Engineer: A tryptophan on a strand, with helices nearby, marks this site on an archaeal ArsR family transcriptional regulator. The binder is an antibody Fv, numbered sequentially along each chain.

Target: MAKTLTEPDAERFVIELLRMRGPMTTREIEEIAQKEGKRCPDETVLFLTKLRSKGIIKGEISEERRGWVWSI

Starting Fv: VH: EVQLVQSGAEVKKPGSSVKVSCKASGYTFNAYAISWVRQAPGQGLEWMGVIAPIFGTTNYAQKFQGRVTITADESTSTAYMELSSLRSEDTAVYYCARDPFFDYPGPDYWGQGTLVTVSS VL: NFMLTQPHSVSESPGKTVTISCTRSSGDIDNGGVQWYQQRPGSAPTTVIYEDDKRPSGVPDRFSGSIDSSSNSASLTISGLKTEDEADYYCQSFDIKEIIYVFGGGTKLTVL

This is the structural model for those sequences.
Amino acid sequence: MAKTLTEPDAERFVIELLRMRGPMTTREIEEIAQKEGKRCPDETVLFLTKLRSKGIIKGEISEERRGWVWSI
Amino acid sequence: EVQLVQSGAEVKKPGSSVKVSCKASGYTFNAYAISWVRQAPGQGLEWMGVIAPIFGTTNYAQKFQGRVTITADESTSTAYMELSSLRSEDTAVYYCARDPFFDYPGPDYWGQGTLVTVSS
Amino acid sequence: NFMLTQPHSVSESPGKTVTISCTRSSGDIDNGGVQWYQQRPGSAPTTVIYEDDKRPSGVPDRFSGSIDSSSNSASLTISGLKTEDEADYYCQSFDIKEIIYVFGGGTKLTVL
Repeated sequence: MAKTLTEPDAERFVIELLRMRGPMTTREIEEIAQKEGKRCPDETVLFLTKLRSKGIIKGEISEERRGWVWSI
Repeated sequence: EVQLVQSGAEVKKPGSSVKVSCKASGYTFNAYAISWVRQAPGQGLEWMGVIAPIFGTTNYAQKFQGRVTITADESTSTAYMELSSLRSEDTAVYYCARDPFFDYPGPDYWGQGTLVTVSS
Repeated sequence: NFMLTQPHSVSESPGKTVTISCTRSSGDIDNGGVQWYQQRPGSAPTTVIYEDDKRPSGVPDRFSGSIDSSSNSASLTISGLKTEDEADYYCQSFDIKEIIYVFGGGTKLTVL
């Protein structure tokens, strides 16, 4: 069963994940979190958008991934 | 359950404008974009434009540039499409649709449609 | 700016299999995800396939989607046809560079 991370823990989780794996879709981030028994403090896309608005991560359309991706 | 409930049918004269509303419920409004698609009688689906409410950004099909304005009110979870300088060929059913733009771009849930009839 | 071309109509008998094609006019079909919509008369469209080959919850597994890069096309395949499958079907894709959506012209499926 997935445990909702605190905002600081979720932020750290996302940053480390993107550093290790490079650009990822919302679904990929969500799947990895779920596999590790973790959940973002809100809907994954809303939390990621919050990090983007703070300048912590980037978000853009990618031709390679045929849609939106998140990155450091 | 995701619902998109649109305003009622309208009859308009050529040269006027119409504004169709689309109230979203059952999901987090800012997590998705809203697309507008129309369908003339007996015709296919025609995309008009999209809004991403969280960024306030829009993009429109070239055919409608200058005539269409798509807006969203986050506080009421409602999107709007306004089409100006109406002509008889604008007679169509207008749909709003939820768009998981931040996952995959393309409509997933559709409103019931709004018939707009343009006649003199 | 590309177009998606579908056959105007297709027909087949109950229990049989039909395939509806969706051909992209320029640029690679692989460069945008493909959705398929079913529209019954008087109703809003509903999604039967998204991201080329995925089914939403509640869509029977007799609906399948595929991509053929060599013909620059997508296909919707419906096996075990039922009379309730009689509808219009639209493909849709996304032009990533221009941030625009393109629908195919639609295909009327008749189940005889």

Analyst: That is target W68, which meets heavy F55, F101 and F102. The structures and binding outcomes here are all predictions, with no affinity measurements behind them.

Engineer: What happens with heavy A31N, P100Y, F101G and P105K together?

Analyst: Computed binding goes down. Originally heavy A31 in CDR-H1 touches target L46. In CDR-H3, F101 meets target I61 and W68, P105 meets target G67, and P100 has no steady partner. The mutant cannot be placed reliably, and no single substitution can be blamed.

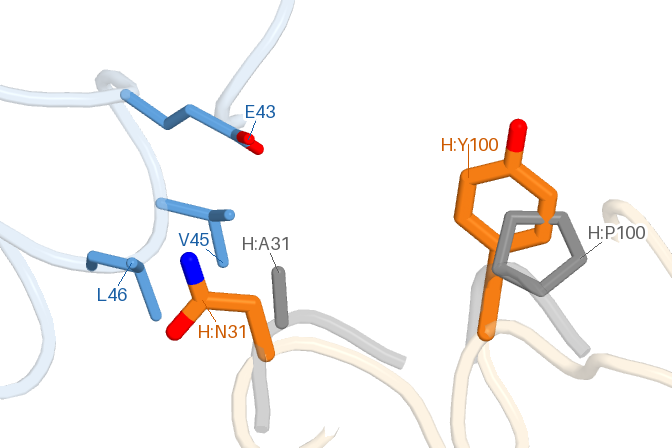
Heavy A31N and P100Y overlaid on the earlier pose near target E43, V45 and L46, with old side chains gray, new ones orange and target residues blue. Dashes in these pictures mark polar contacts in a single prediction; some don't hold up in repeat predictions, and the text doesn't count them.

Engineer: And heavy D103E and Y104Q with light N31L and I96L?

Analyst: A predicted gain, so all four enter the running best. Heavy D103 only grazes target R27 and W68, whereas E103 rests on target T26, despite the like charge of target E30 nearby. Heavy 104 stays peripheral. In CDR-L1, light 31 trades a faint touch on target R66 for packing on E63 and E64. In CDR-L3, light L96 keeps target I61, E63 and R66 but drops S62. Added packing may help, though the credit is shared.

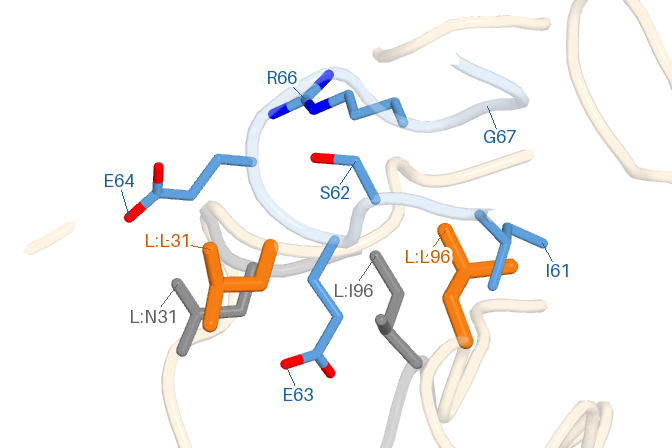
Light I96L and N31L beside target I61, E63, E64 and R66.

Engineer: What about heavy A31N, Q104Y and P105K with light K54E?

Analyst: They are predicted to weaken binding greatly. Light K54 in CDR-L2 lies near target R27, so reversing its charge looks attractive in isolation. But the combination also alters the contact with target L46, and yields no dependable pose to interpret.

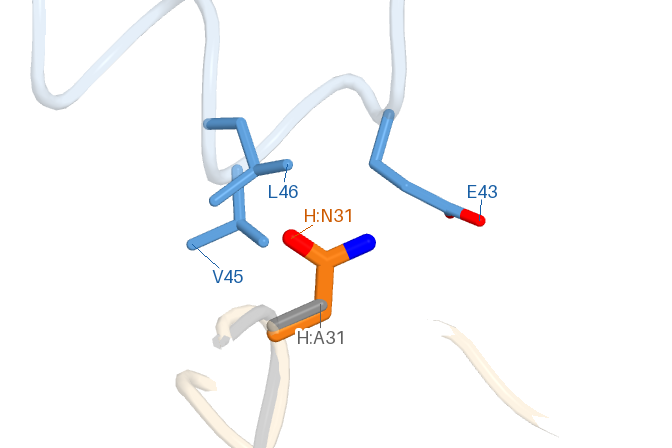
Heavy A31N overlaid on the earlier pose near target E43, V45 and L46.

Engineer: Heavy F101N alone?

Analyst: That is a predicted loss. Ring packing on target W68 gives way to a backbone hydrogen bond with it. Neighbouring heavy F102 shifts to target I61, losing T26, V45 and W68, which suggests that heavy F101 helps position the loop.

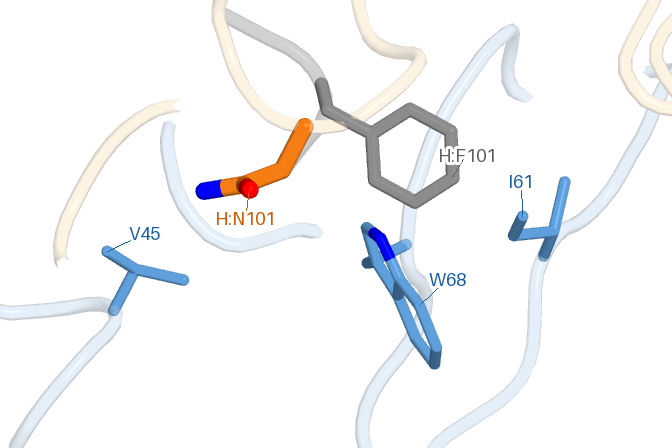
Heavy F101N with target V45, I61 and W68.

Engineer: How does light G33Q fare?

Analyst: Computed binding falls. This CDR-L1 glycine hardly reaches target R66, while glutamine lies against it. The added contact does not explain the loss.

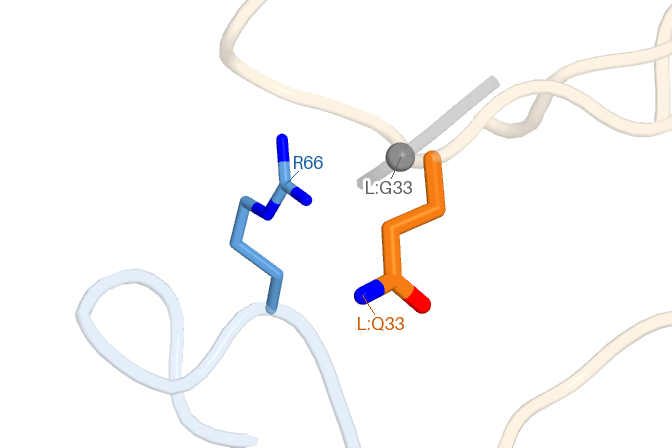
Light G33Q beside target R66.

Engineer: And heavy I54V?

Analyst: It is predicted to strengthen binding and joins the running best. Both side chains touch target T49 from CDR-H2. Valine, one carbon smaller, may fit the helix more easily, though the contacts show no difference.

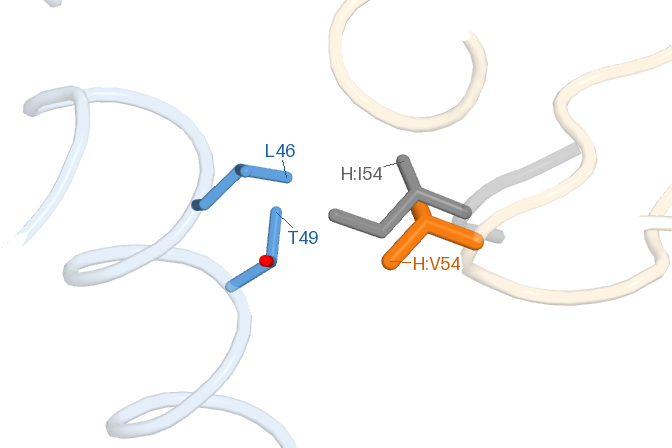
Heavy I54V near target L46 and T49.

Engineer: What of heavy V54I, F101M, Q104Y and P105K?

Analyst: A large predicted loss, with no trustworthy pose. The mutant undoes the valine, removes a ring from target I61 and W68, and replaces the proline on target G67. Every mutant so far with heavy P105K does worse, but none isolates it.

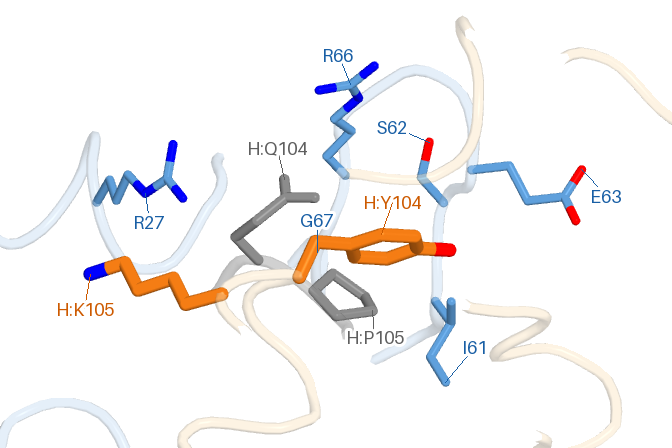
Heavy Q104Y and P105K near target R27, I61, R66 and G67.

Engineer: Light L96R?

Analyst: It is predicted to weaken binding. Leucine covers target I61, E63 and R66; arginine keeps only E63 of these and hydrogen-bonds to the backbone of target S62. CDR-H3 also loses target T26 and G67. The polar bond apparently cannot replace the lost packing.

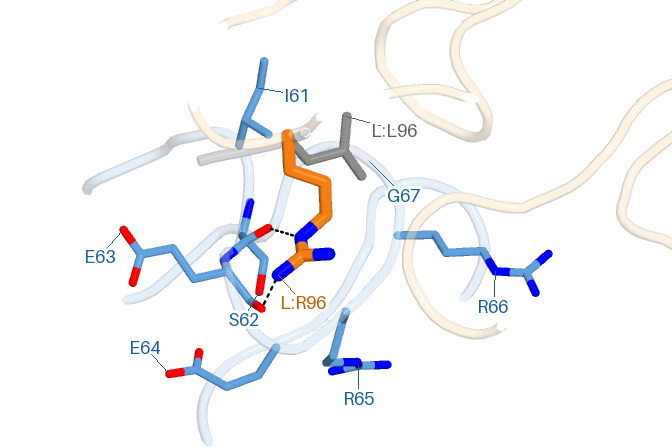
Light L96R with target I61, S62, E63 and R66.

Engineer: What does heavy F102M do?

Analyst: Computed binding drops. Methionine retains target W68 but loses V45 and the backbone hydrogen bond to T26, while heavy P105 leaves target G67. A rigid ring probably seats CDR-H3 better than a flexible chain.

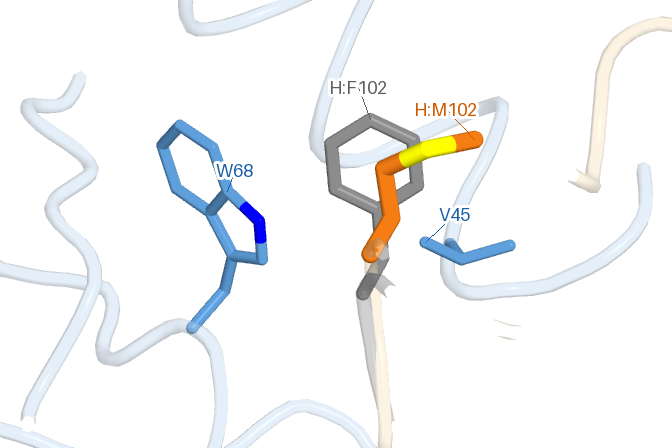
Heavy F102M beside target V45 and W68.

Engineer: And heavy A31I, F101L and F102W with light G33Q?

Analyst: The predicted loss is large. Both CDR-H3 rings on target W68 change, the alanine on target L46 grows, and light G33Q is already unfavorable alone. Poor shape fit is plausible, but the mutant's placement is too uncertain to tell.

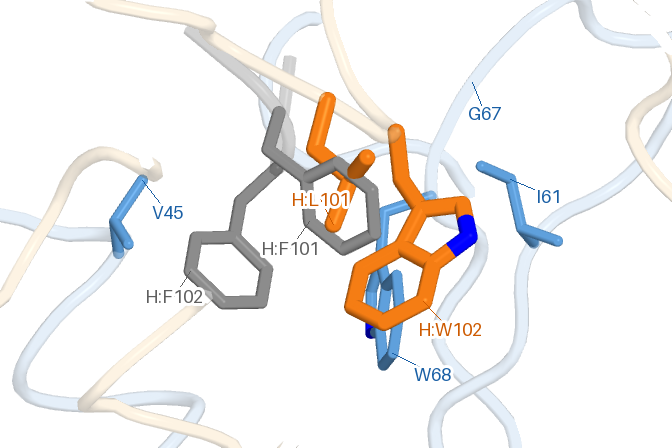
Heavy F102W and F101L overlaid on the earlier pose near target V45, I61, G67 and W68.

Engineer: How about heavy F55Y?

Analyst: Computed binding goes down sharply. The CDR-H2 ring keeps target T49, R52 and W68 and adds a hydrogen bond to R52, while heavy P105 loses target G67. Stripping water from the hydroxyl might be costly, but the contacts do not account for so large a drop.

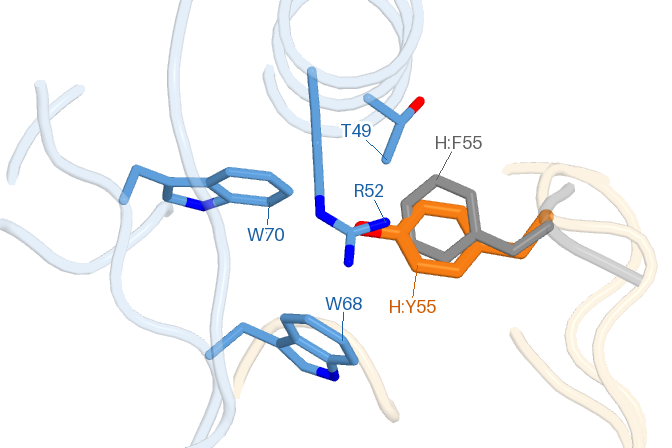
Heavy F55Y among target T49, R52, W68 and W70.

Engineer: Heavy T28I, A31G and E103S with light D52G?

Analyst: These are predicted to weaken binding severely, and no clear pose emerges. Heavy T28 in CDR-H1 hydrogen-bonds to target E43, and light D52 in CDR-L2 forms a salt bridge with target R66; their replacements lack those polar groups. The side chains on target L46 and T26 also shrink. Any of these could matter.

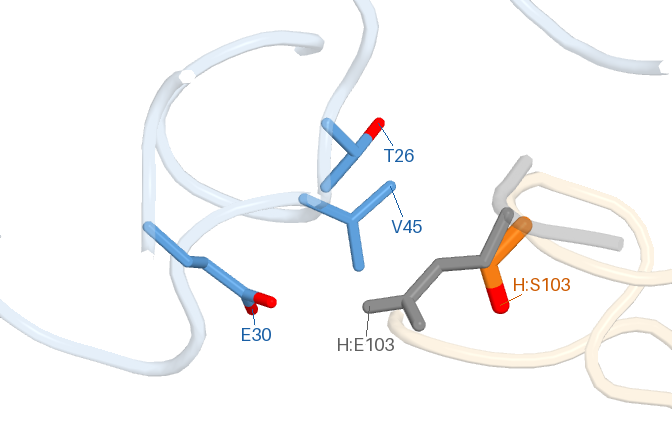
Heavy E103S near target T26, E30 and V45.

Engineer: And heavy T28N with light G32E, D52Y and K97E?

Analyst: Another large predicted loss, without a reliable pose. The partners of target E43 and R66 change again. Light G32 skims target E63 and light K97 rests on it, so glutamates there might be repelled, although neither is isolated.

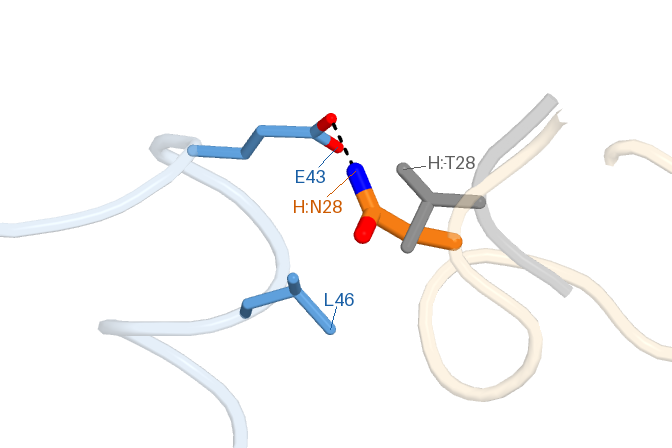
Heavy T28N beside target E43 and L46.

Engineer: Light K97Y by itself?

Analyst: Computed binding falls steeply. The CDR-L3 lysine lies against target E63, and the mutant has no credible placement. Its positive charge or its slender shape may be what suits that acidic neighbour.

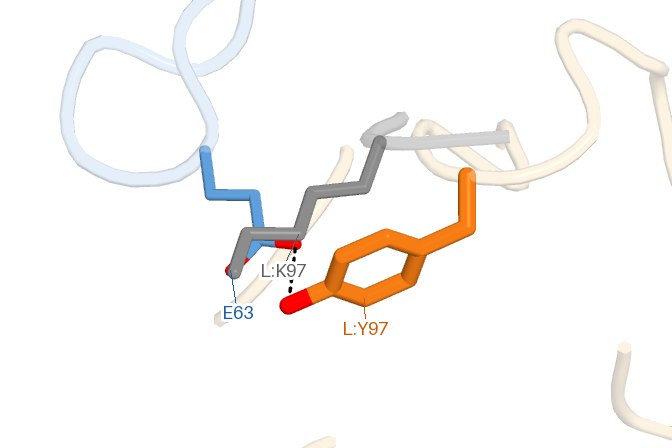
Light K97Y beside target E63.

Engineer: How does light G33Y fare?

Analyst: Computed binding goes up, making this the running best. Tyrosine lies against target R66, which glycine scarcely reaches. Heavy T28 also picks up target L46, while light L31 releases target E63. Since glutamine reaches the same arginine yet does worse, the benefit may come from a flat ring against its side chain.

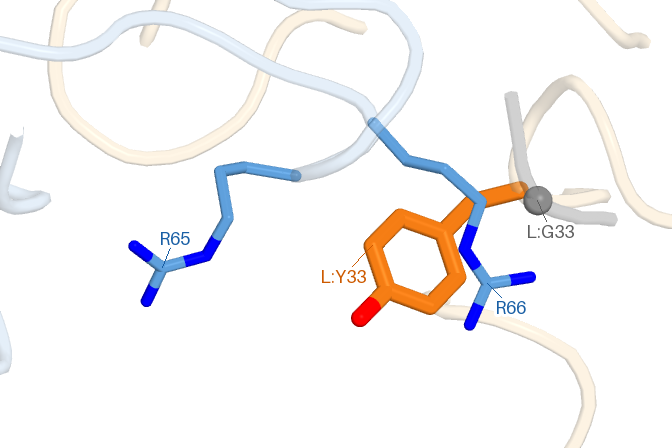
Light G33Y with target R65 and R66.

Engineer: Which design is best overall?

Analyst: The one carrying heavy I54V, D103E and Y104Q with light N31L, G33Y and I96L. It shows a large predicted gain over the start, with moderate confidence in the interface, where heavy Q104 now hydrogen-bonds to the backbone of target R66.

Final Fv: VH: EVQLVQSGAEVKKPGSSVKVSCKASGYTFNAYAISWVRQAPGQGLEWMGVIAPVFGTTNYAQKFQGRVTITADESTSTAYMELSSLRSEDTAVYYCARDPFFEQPGPDYWGQGTLVTVSS VL: NFMLTQPHSVSESPGKTVTISCTRSSGDIDLGYVQWYQQRPGSAPTTVIYEDDKRPSGVPDRFSGSIDSSSNSASLTISGLKTEDEADYYCQSFDLKEIIYVFGGGTKLTVL

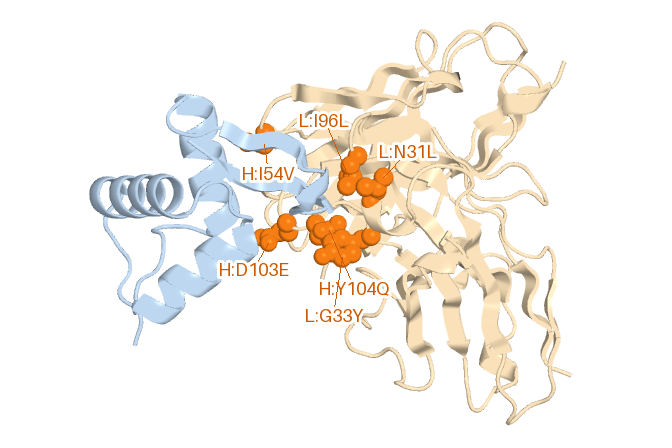
The final complex, with the target pale blue, the binder pale orange and side chains that differ from the start as orange spheres.

Engineer: So what does this target want?

Analyst: The predictions favor phenylalanines at heavy 101 and 102 around target W68, with heavy V54 and F55 on target T49. On the light chain they favor leucine at 96 on target I61, lysine at 97 by target E63, and tyrosine at 33 on target R66. Heavy T28's hydrogen bond and the salt bridges from light E51 and D52 to target R27 and R66 persist, though none is probed alone. The predictions argue against removing the CDR-H3 phenylalanine rings, placing tyrosine at heavy 55 or light 97, using glutamine at light 33, or trading hydrophobic packing for a hydrogen bond.